Researcher: The target is a DUF6318 domain-containing protein from Micrococcaceae, possibly a single domain of it: MLPEVAKTETKEGLEAFARYWYSTLSYAYETGDMGPLEAISGPACASCAKVRTEVTDWHAEGRWLAGGKMVVEGVHSDFIETGPREYQAIVQVYQDTVDYHLPDGTIKGSVPRKPAMGDIVVAEFAGGGWKAKTVEHLVQ

The starting binder is a nanobody: EVQLVESGGGLVQPGRSLTLSCAASGFTISNALLGWYRQAPGKQRELVAAIFRRNATQADSVKGRFTISRDNAKNSIYLQMNSLRPEDTALYYCAARDFETNEQYWGQGTQVTVSS

Folding the sequences together gives this model.
């Protein structure tokens, strides 16, 4: 669930929202349910669209993913407005091992834990809540 | 043409300090997501620290020892490495994502070797 602090236009609220965003991404990988992630993400979020394709494709036809938890190592925001009620948070994050399952439960493949990435979450506060406009990666 | 040029690497004894520098040309670092990566022999490249404006993070393995910073006037990024350990031996790369062009850039790397 979204923490109460994340419903505020504050540094602490944005940082909590950023952590929550990655938790909805973890949920999407585990369940195939993109609903929570998409509810807090804007239509221009290309990273969100890529995740939808990957998750939807694999959770089709009785296949499923296990693991893939996003582990946030750090979040920081200077809380400086970069546009109308728009702010940025820098996140250091990695994804744990993802196991790809066939309908019979057999593991078809496994992607091991990757090293942490540096991300920037661009979010806008409106209507008492945050939306992630984009999530950008430094490099692979 | 964009370049990131690392310098300041070398051989140092355990417990000592070293400062890496990365000079950027061909773009302005002020609106870029910047970072330092390292790759030890036989290991995957790993993020050491990242900075955007004044927002910085560090990997757990170097927290409290390494500090990323930048100087917009010199268009340069730095990594202050204190209390160096043999496990910090690696090729260190500067990396950037320029949000004005949405291009990503890598430096050539500078070697840091921590040994007696």
């Amino acid at each position: 669930m979204l923490p109460e602090v994340a419903k505020t236009e504050t540094k602490e609220g944005l940082e909590a929202f950023a952590r929550y965003w990655y938790s909805t991404l973890s949920y999407a990988y585990e369940t195939g349910d993109m609903g929570p992630l998409e509810a807090i993400s804007g239509p221009a979020c290309a990273s969100c669209a890529k995740v939808r394709t990957e998750v939807t494709d694999w959770h089709a036809e009785g296949r499923w993913l296990a693991g893939g938890k996003m582990v946030v190592e750090g979040v920081h925001s200077d809380f400086i407005e970069t546009g109308p009620r728009e702010y940025q948070a820098i996140v250091q994050v990695y994804q744990d091992t993802v196991d790809y399952h066939l309908p019979d439960g057999t593991i078809k493949g496994s992607v091991p834990r990757k090293p942490a990435m540096g991300d920037i979450v661009v979010a806008e506060f409106a209507g008492g809540g945050w939306k992630a406009k984009t999530v950008e990666h430094l490099v692979q | 043409e964009v370049q990131l040029v690392e310098s300041g690497g070398g051989l140092v004894q355990p417990g000592r300090s070293l400062t890496l520098s990365c000079a950027a040309s061909g773009f302005t670092i002020s609106n870029a997501l910047l970072g330092w990566y390292r790759q030890a022999p036989g290991k995957q490249r790993e993020l050491v620290a990242a900075i955007f404006r004044r927002n910085a993070t560090q990997a757990d393995s170097v927290k409290g020892r390494f500090t990323i910073s930048r100087d917009n006037a010199k268009n340069s990024i730095y990594l202050q490495m204190n209390s160096l350990r043999p496990e910090d031996t690696a090729l260190y790369y500067c990396a950037a994502r320029d949000f004005e062009t949405n291009e990503q850039y890598w430096g050539q790397g500078t070697q840091v070797t921590v040994s007696s």

Where do they meet?

Modeller: Numbering runs sequentially along each chain, not by an antibody scheme. The nanobody's CDR loops and framework cover target strands bearing Ile90, Ile120 and Glu136, plus a loop bearing Leu138 and Val139. All structures and outcomes here are predictions, and real binding may differ.

Researcher: The binder's Arg97, in CDR3, forms a salt bridge with target Glu136, hydrogen-bonds to the His137 backbone and touches Leu138. With tyrosine in its place, does the binder become less sticky?

Modeller: Yes, it is predicted to be less sticky, so the start remains the current lead. The mutant has no reliable placement on the target. Losing the positive charge beside Glu136 is a plausible cause.

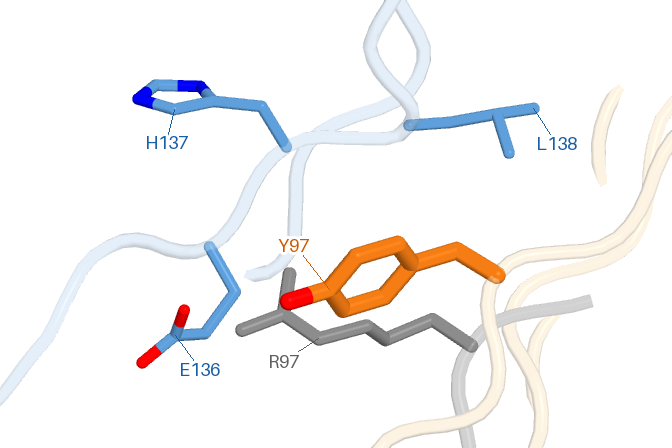
Tyrosine in place of Arg97 near target Glu136, His137 and Leu138, with the old side chain gray, the new one orange and target residues blue. These views use one predicted model apiece and draw its polar contacts as dashes; only those that persist from model to model count as bonds in the text.

Researcher: Thr57, in CDR2, rests against target Ile90. Isoleucine in its place: keep or toss?

Modeller: Keep; predicted binding improves, and this becomes the current lead. Isoleucine retains Ile90 and also reaches target Gly74 and Val75. Trading a hydroxyl for more hydrocarbon probably suits this nonpolar patch.

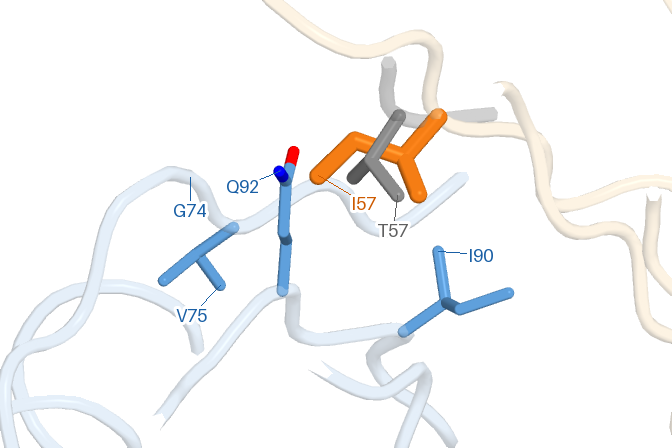
Isoleucine in place of Thr57, with target Gly74, Val75, Ile90 and Gln92.

Researcher: Asn102, in CDR3, only grazes target Glu136. Is binding lost with lysine in its place?

Modeller: No, the prediction is a gain, and the swap joins the current lead. Lysine forms a salt bridge with Glu136, likely because it has the reach and positive charge that asparagine lacks.

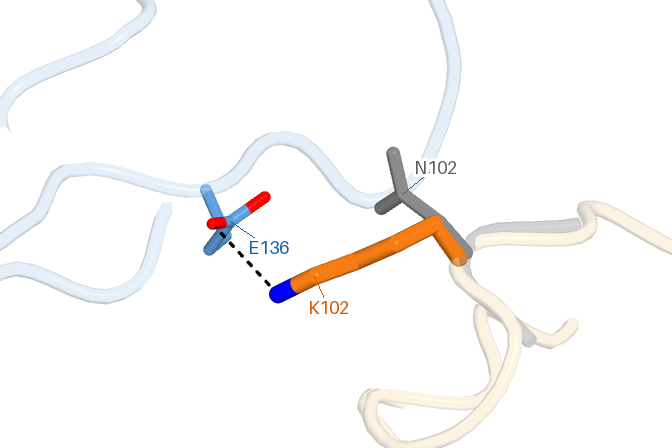
Lysine in place of Asn102, with target Glu136.

Researcher: Ile57 lies against target Gly74, Val75, Ile90 and Gln92. Does aspartate in its place make the binder stickier?

Modeller: No, it is expected to be far less sticky. Aspartate touches target His76 and hydrogen-bonds to Gln92 but gives up the nonpolar patch, while the binder's Asn55 loses target Asp78. A charge seems a poor substitute for hydrophobic packing here.

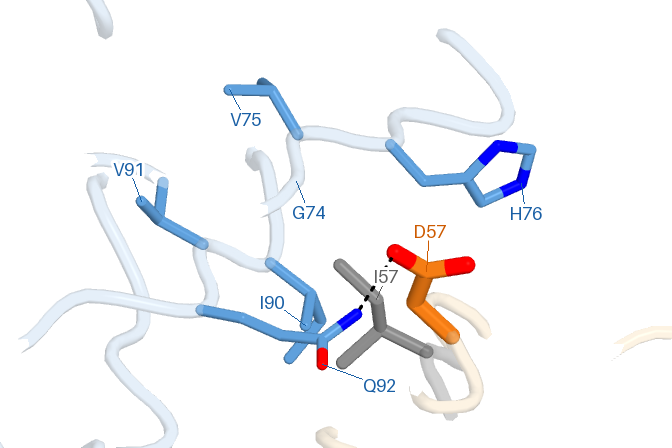
Aspartate in place of Ile57, with target Gly74, Val75, His76, Ile90 and Gln92.

Researcher: Gly35, in CDR1, scarcely reaches target Leu138. Is the mutant with arginine in its place predicted to be the better binder?

Modeller: No, predicted far worse. No dependable complex emerges, so I can only infer that a long, charged side chain fits badly beside Leu138.

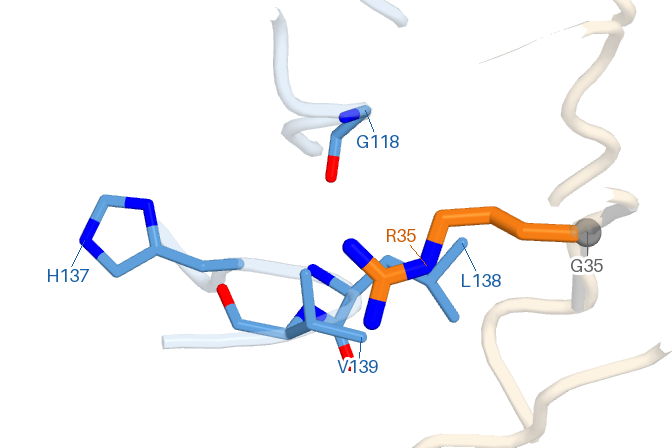
Arginine in place of Gly35, laid onto the earlier design's pose, with target Gly118, His137, Leu138 and Val139.

Researcher: Ala56, in CDR2, brushes target His76 and Ile90. Tell me if lysine in its place compromises binding.

Modeller: No, modelled binding is intact, but without a gain the current lead keeps alanine. Lysine stays just as peripheral, which may explain the tolerance, although the binder's Asn55 loses a hydrogen bond to target Asp78.

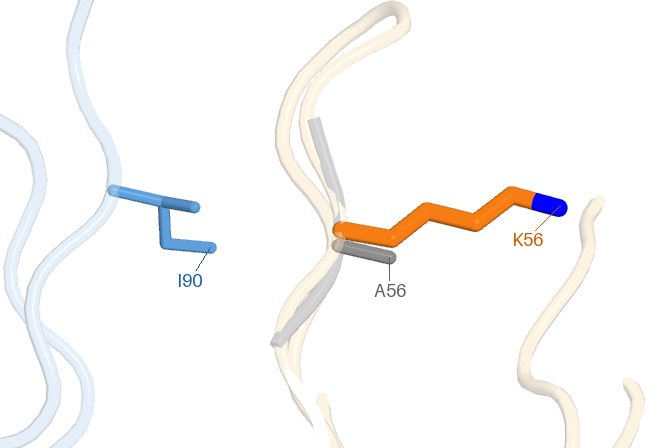
Lysine in place of Ala56, with target Ile90.

Researcher: Ala96, in CDR3, has only faint contact with target Leu138. With aspartate in its place, does the binder become less sticky?

Modeller: Yes, less sticky in the prediction. Aspartate hardly meets Leu138 either. The binder's Arg97 picks up target Gln140, but its Ala95 loses Leu138, so the charge may unsettle the base of CDR3.

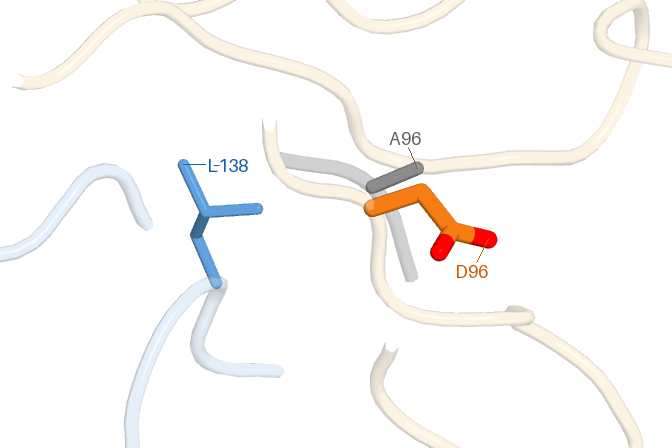
Aspartate in place of Ala96, with target Leu138.

Researcher: Leu33, in CDR1, nestles against target Ile120, His137 and Leu138. Phenylalanine in its place: keep or toss?

Modeller: Toss; computed binding worsens sharply. The ring keeps those partners and adds target Ile90, Gly118 and Asp119, yet the binder's Ala95 comes off Leu138. The added contacts may reflect crowding more than a good fit.

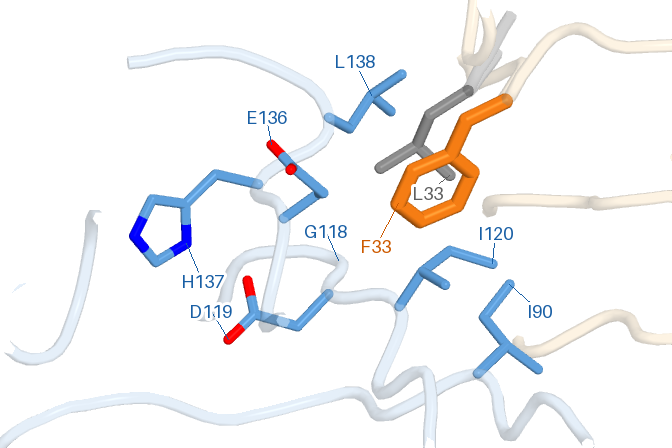
Phenylalanine in place of Leu33, with target Ile90, Gly118, Asp119, Ile120, His137 and Leu138.

Researcher: Back to Ile57, on target Gly74, Val75, Ile90 and Gln92. Is binding lost with arginine in its place?

Modeller: Yes, predicted binding declines steeply. Arginine keeps Gly74 and hydrogen-bonds to Gln92 but leaves Val75 and Ile90, and the binder's Asn55 again loses target Asp78. Neither charge appears to suit this patch.

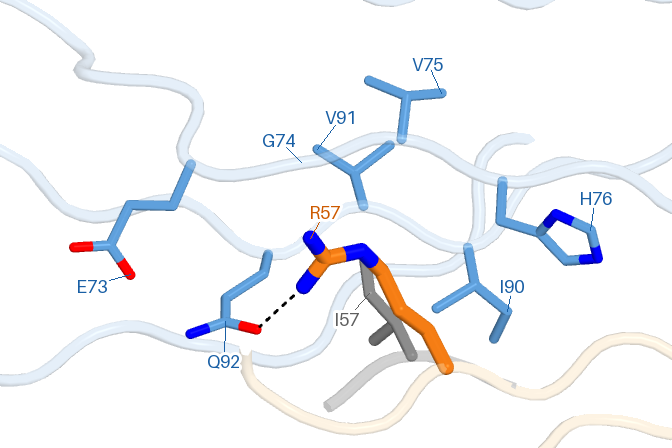
Arginine in place of Ile57, with target Gly74, Val75, Ile90 and Gln92.

Researcher: Does uncharged asparagine in place of Ile57, on that same patch, make the binder stickier?

Modeller: No, it is modelled as far less sticky. Only the Ile90 contact survives, while the binder's Asn55 and Phe99 lose target Asp78 and Ile120 respectively. Asparagine is near isoleucine in size, so hydrophobic character is probably what matters.

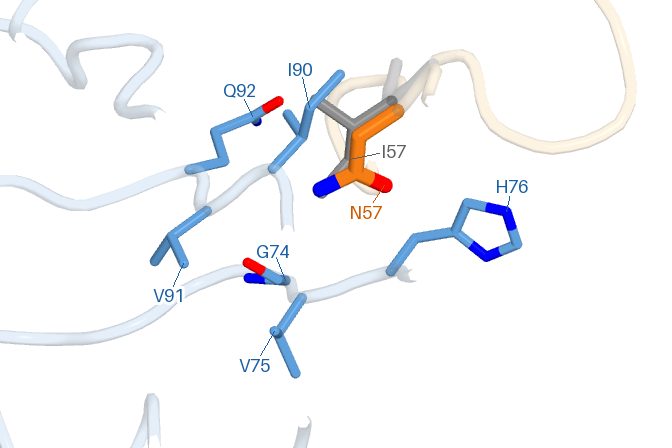
Asparagine in place of Ile57, with target Gly74, Val75, Ile90 and Gln92.

Researcher: Gly35 sits just within reach of target Leu138. Is the mutant with isoleucine in its place predicted to be the better binder?

Modeller: No, predicted much worse. Isoleucine meets Leu138, but the binder's Tyr37 loses it, Leu33 loses target His137, and Asn55 loses a hydrogen bond to target Asp78. Together with arginine, this suggests there is little room here, whatever the chemistry.

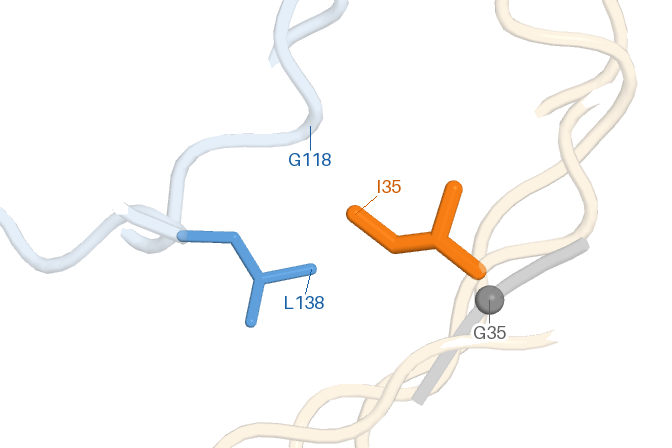
Isoleucine in place of Gly35, with target Gly118 and Leu138.

Researcher: Ala50, in CDR2, lightly touches target Ile90 and Gly118. Tell me if methionine in its place compromises binding.

Modeller: Yes, expected binding is badly compromised. Methionine presses on both and on target Leu138, while the binder's Leu33 and Ile57 lose target His137 and Gly74 respectively. Its bulk may wedge the surfaces apart.

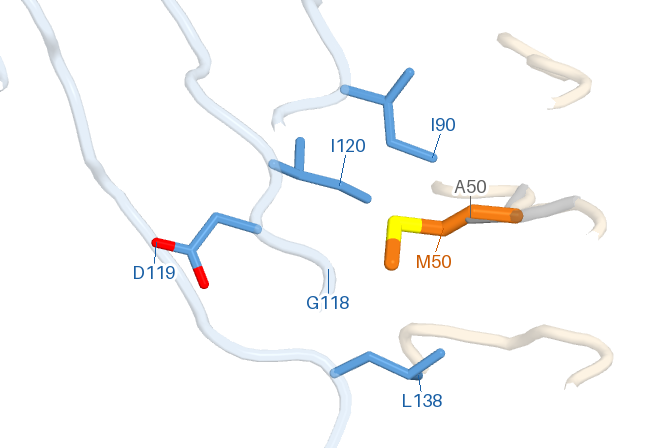
Methionine in place of Ala50, with the old binder laid onto the new pose, near target Ile90, Gly118 and Leu138.

Researcher: Gln104, in CDR3, leans on target Val139. With serine in its place, does the binder become less sticky?

Modeller: No, it is predicted to be about equally sticky, and glutamine stays. Serine hydrogen-bonds to the backbone of target Leu138, perhaps offsetting the lost Val139 contact and the binder's Leu33 parting from target His137.

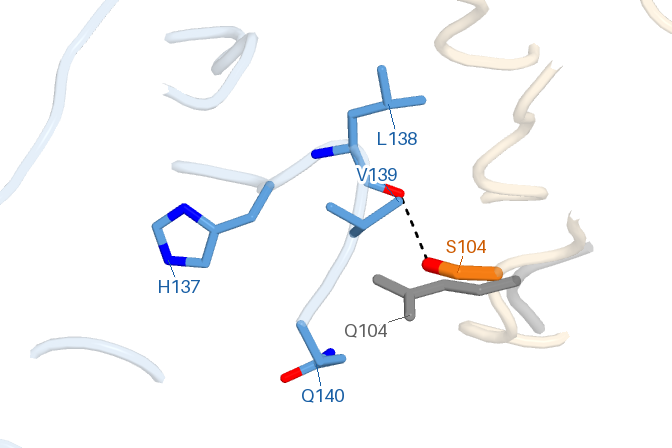
Serine in place of Gln104, with target His137, Leu138, Val139 and Gln140.

Researcher: Phe99, in CDR3, contacts target Ile120 and Glu136. Leucine in its place: keep or toss?

Modeller: Keep; modelled binding improves, and leucine enters the current lead. It stays against Glu136 and no longer reaches Ile120, so the contacts don't explain the gain.

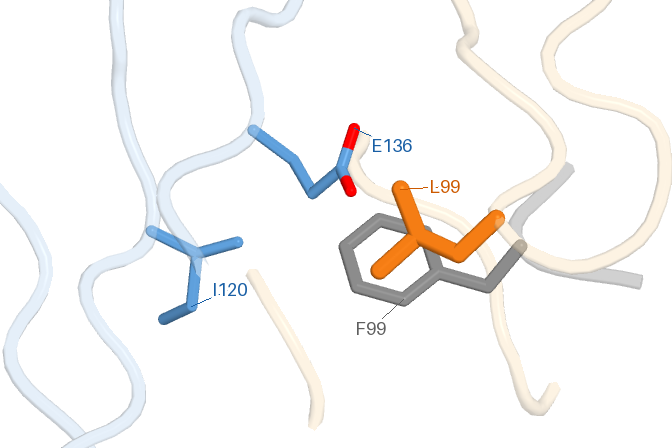
Leucine in place of Phe99, with target Ile120 and Glu136.

Researcher: Arg53, in CDR2, skims target Gln88. Is binding lost with lysine in its place?

Modeller: No, predicted binding is preserved, and arginine stays. Lysine has the same charge and the same marginal contact, which is probably why little changes.

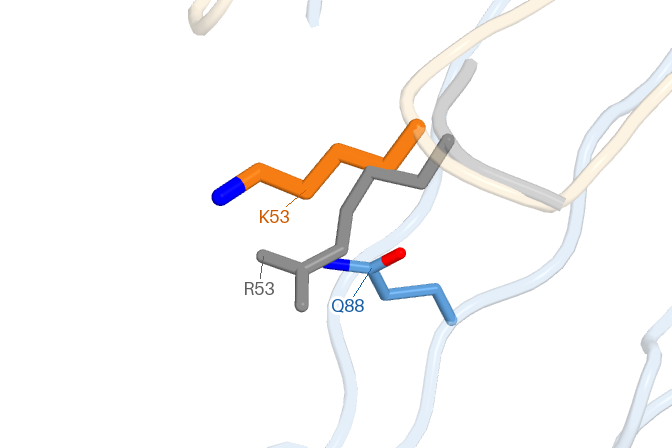
Lysine in place of Arg53, with target Gln88.

Researcher: Ala95, in CDR3, sits against target Leu138. Does methionine in its place make the binder stickier?

Modeller: No, far less sticky by prediction. Its placement is too uncertain to read contacts from, but a space that suits a methyl group plausibly cannot hold methionine.

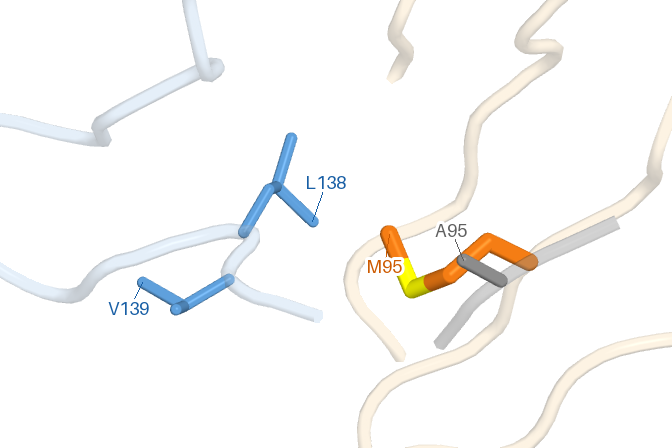
Methionine in place of Ala95, with target Leu138 and Val139.

Researcher: Phe52, in CDR2, lies on target Gln88 and Ile120. Is the mutant with tyrosine in its place predicted to be the better binder?

Modeller: No, predicted comparable, so phenylalanine stays. Tyrosine holds the same partners, and the binder's Arg54 gains contact with target Ile80. The ring seems to do the work, with or without a hydroxyl.

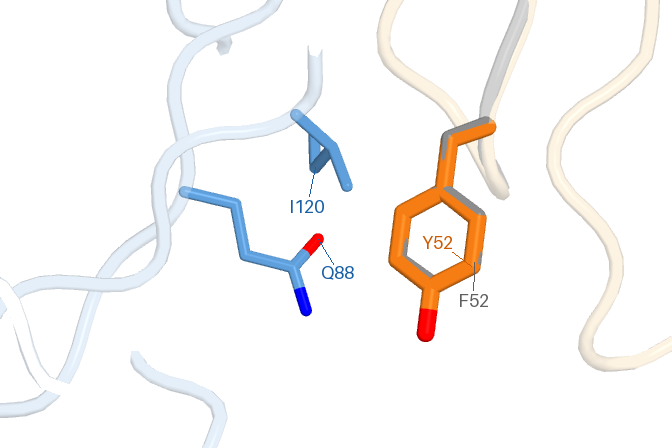
Tyrosine in place of Phe52, with target Gln88 and Ile120.

Researcher: Gln58, in CDR2, hardly meets target Gln92. Tell me if histidine in its place compromises binding.

Modeller: No, computed binding is intact, and the current lead is unchanged. Histidine also stays at the fringe, where identity probably matters little. The binder's Ile57 gains contact with Gln92, while its Arg97 loses packing against target His137.

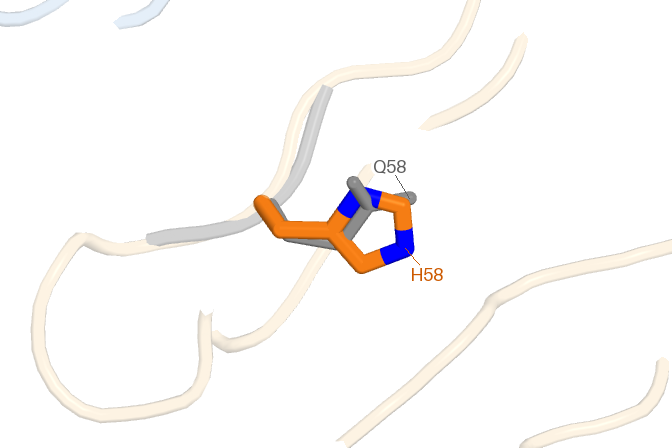
Histidine in place of Gln58, with no target residue close enough to be drawn.

Researcher: Which design comes out best overall?

Modeller: The one with isoleucine in place of Thr57, leucine in place of Phe99 and lysine in place of Asn102. It is predicted to bind far better than the start, with a confidently modelled interface. Its sequence is: EVQLVESGGGLVQPGRSLTLSCAASGFTISNALLGWYRQAPGKQRELVAAIFRRNAIQADSVKGRFTISRDNAKNSIYLQMNSLRPEDTALYYCAARDLETKEQYWGQGTQVTVSS

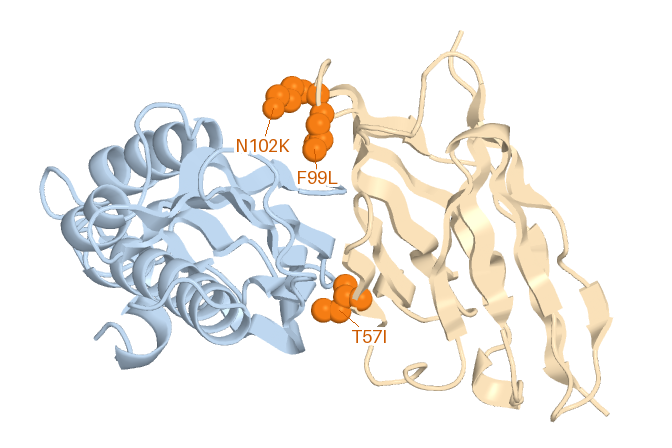
The whole final complex, with the target pale blue, the binder pale orange and the side chains that differ from the start as orange spheres.

Researcher: What does this target want from a binder?

Modeller: The predictions favor closely fitted hydrophobic side chains over its nonpolar surface. Binder position 57 does best with isoleucine against target Gly74, Val75 and Ile90. Position 33 prefers leucine to phenylalanine against target Ile120 and Leu138, while position 52 accepts phenylalanine or tyrosine. The framework's Tyr37 and Trp106 cover target Val139, and its Leu47 meets target Ala116 and Met117, though no swap tests them.

Near target Glu136 and His137, the predictions favor positive side chains: in the final binder, Lys102 supplies the salt bridge and Arg97 the backbone hydrogen bond. Leucine is preferred to phenylalanine at neighboring position 99. Binder positions 53, 56, 58 and 104 tolerate the swaps tried.

The predictions argue against polar or charged residues at binder position 57, aspartate at 96, and bulk in place of Gly35, Ala50 or Ala95. Those small residues probably let the two surfaces sit close together, so a larger side chain can add contacts and still lower predicted binding.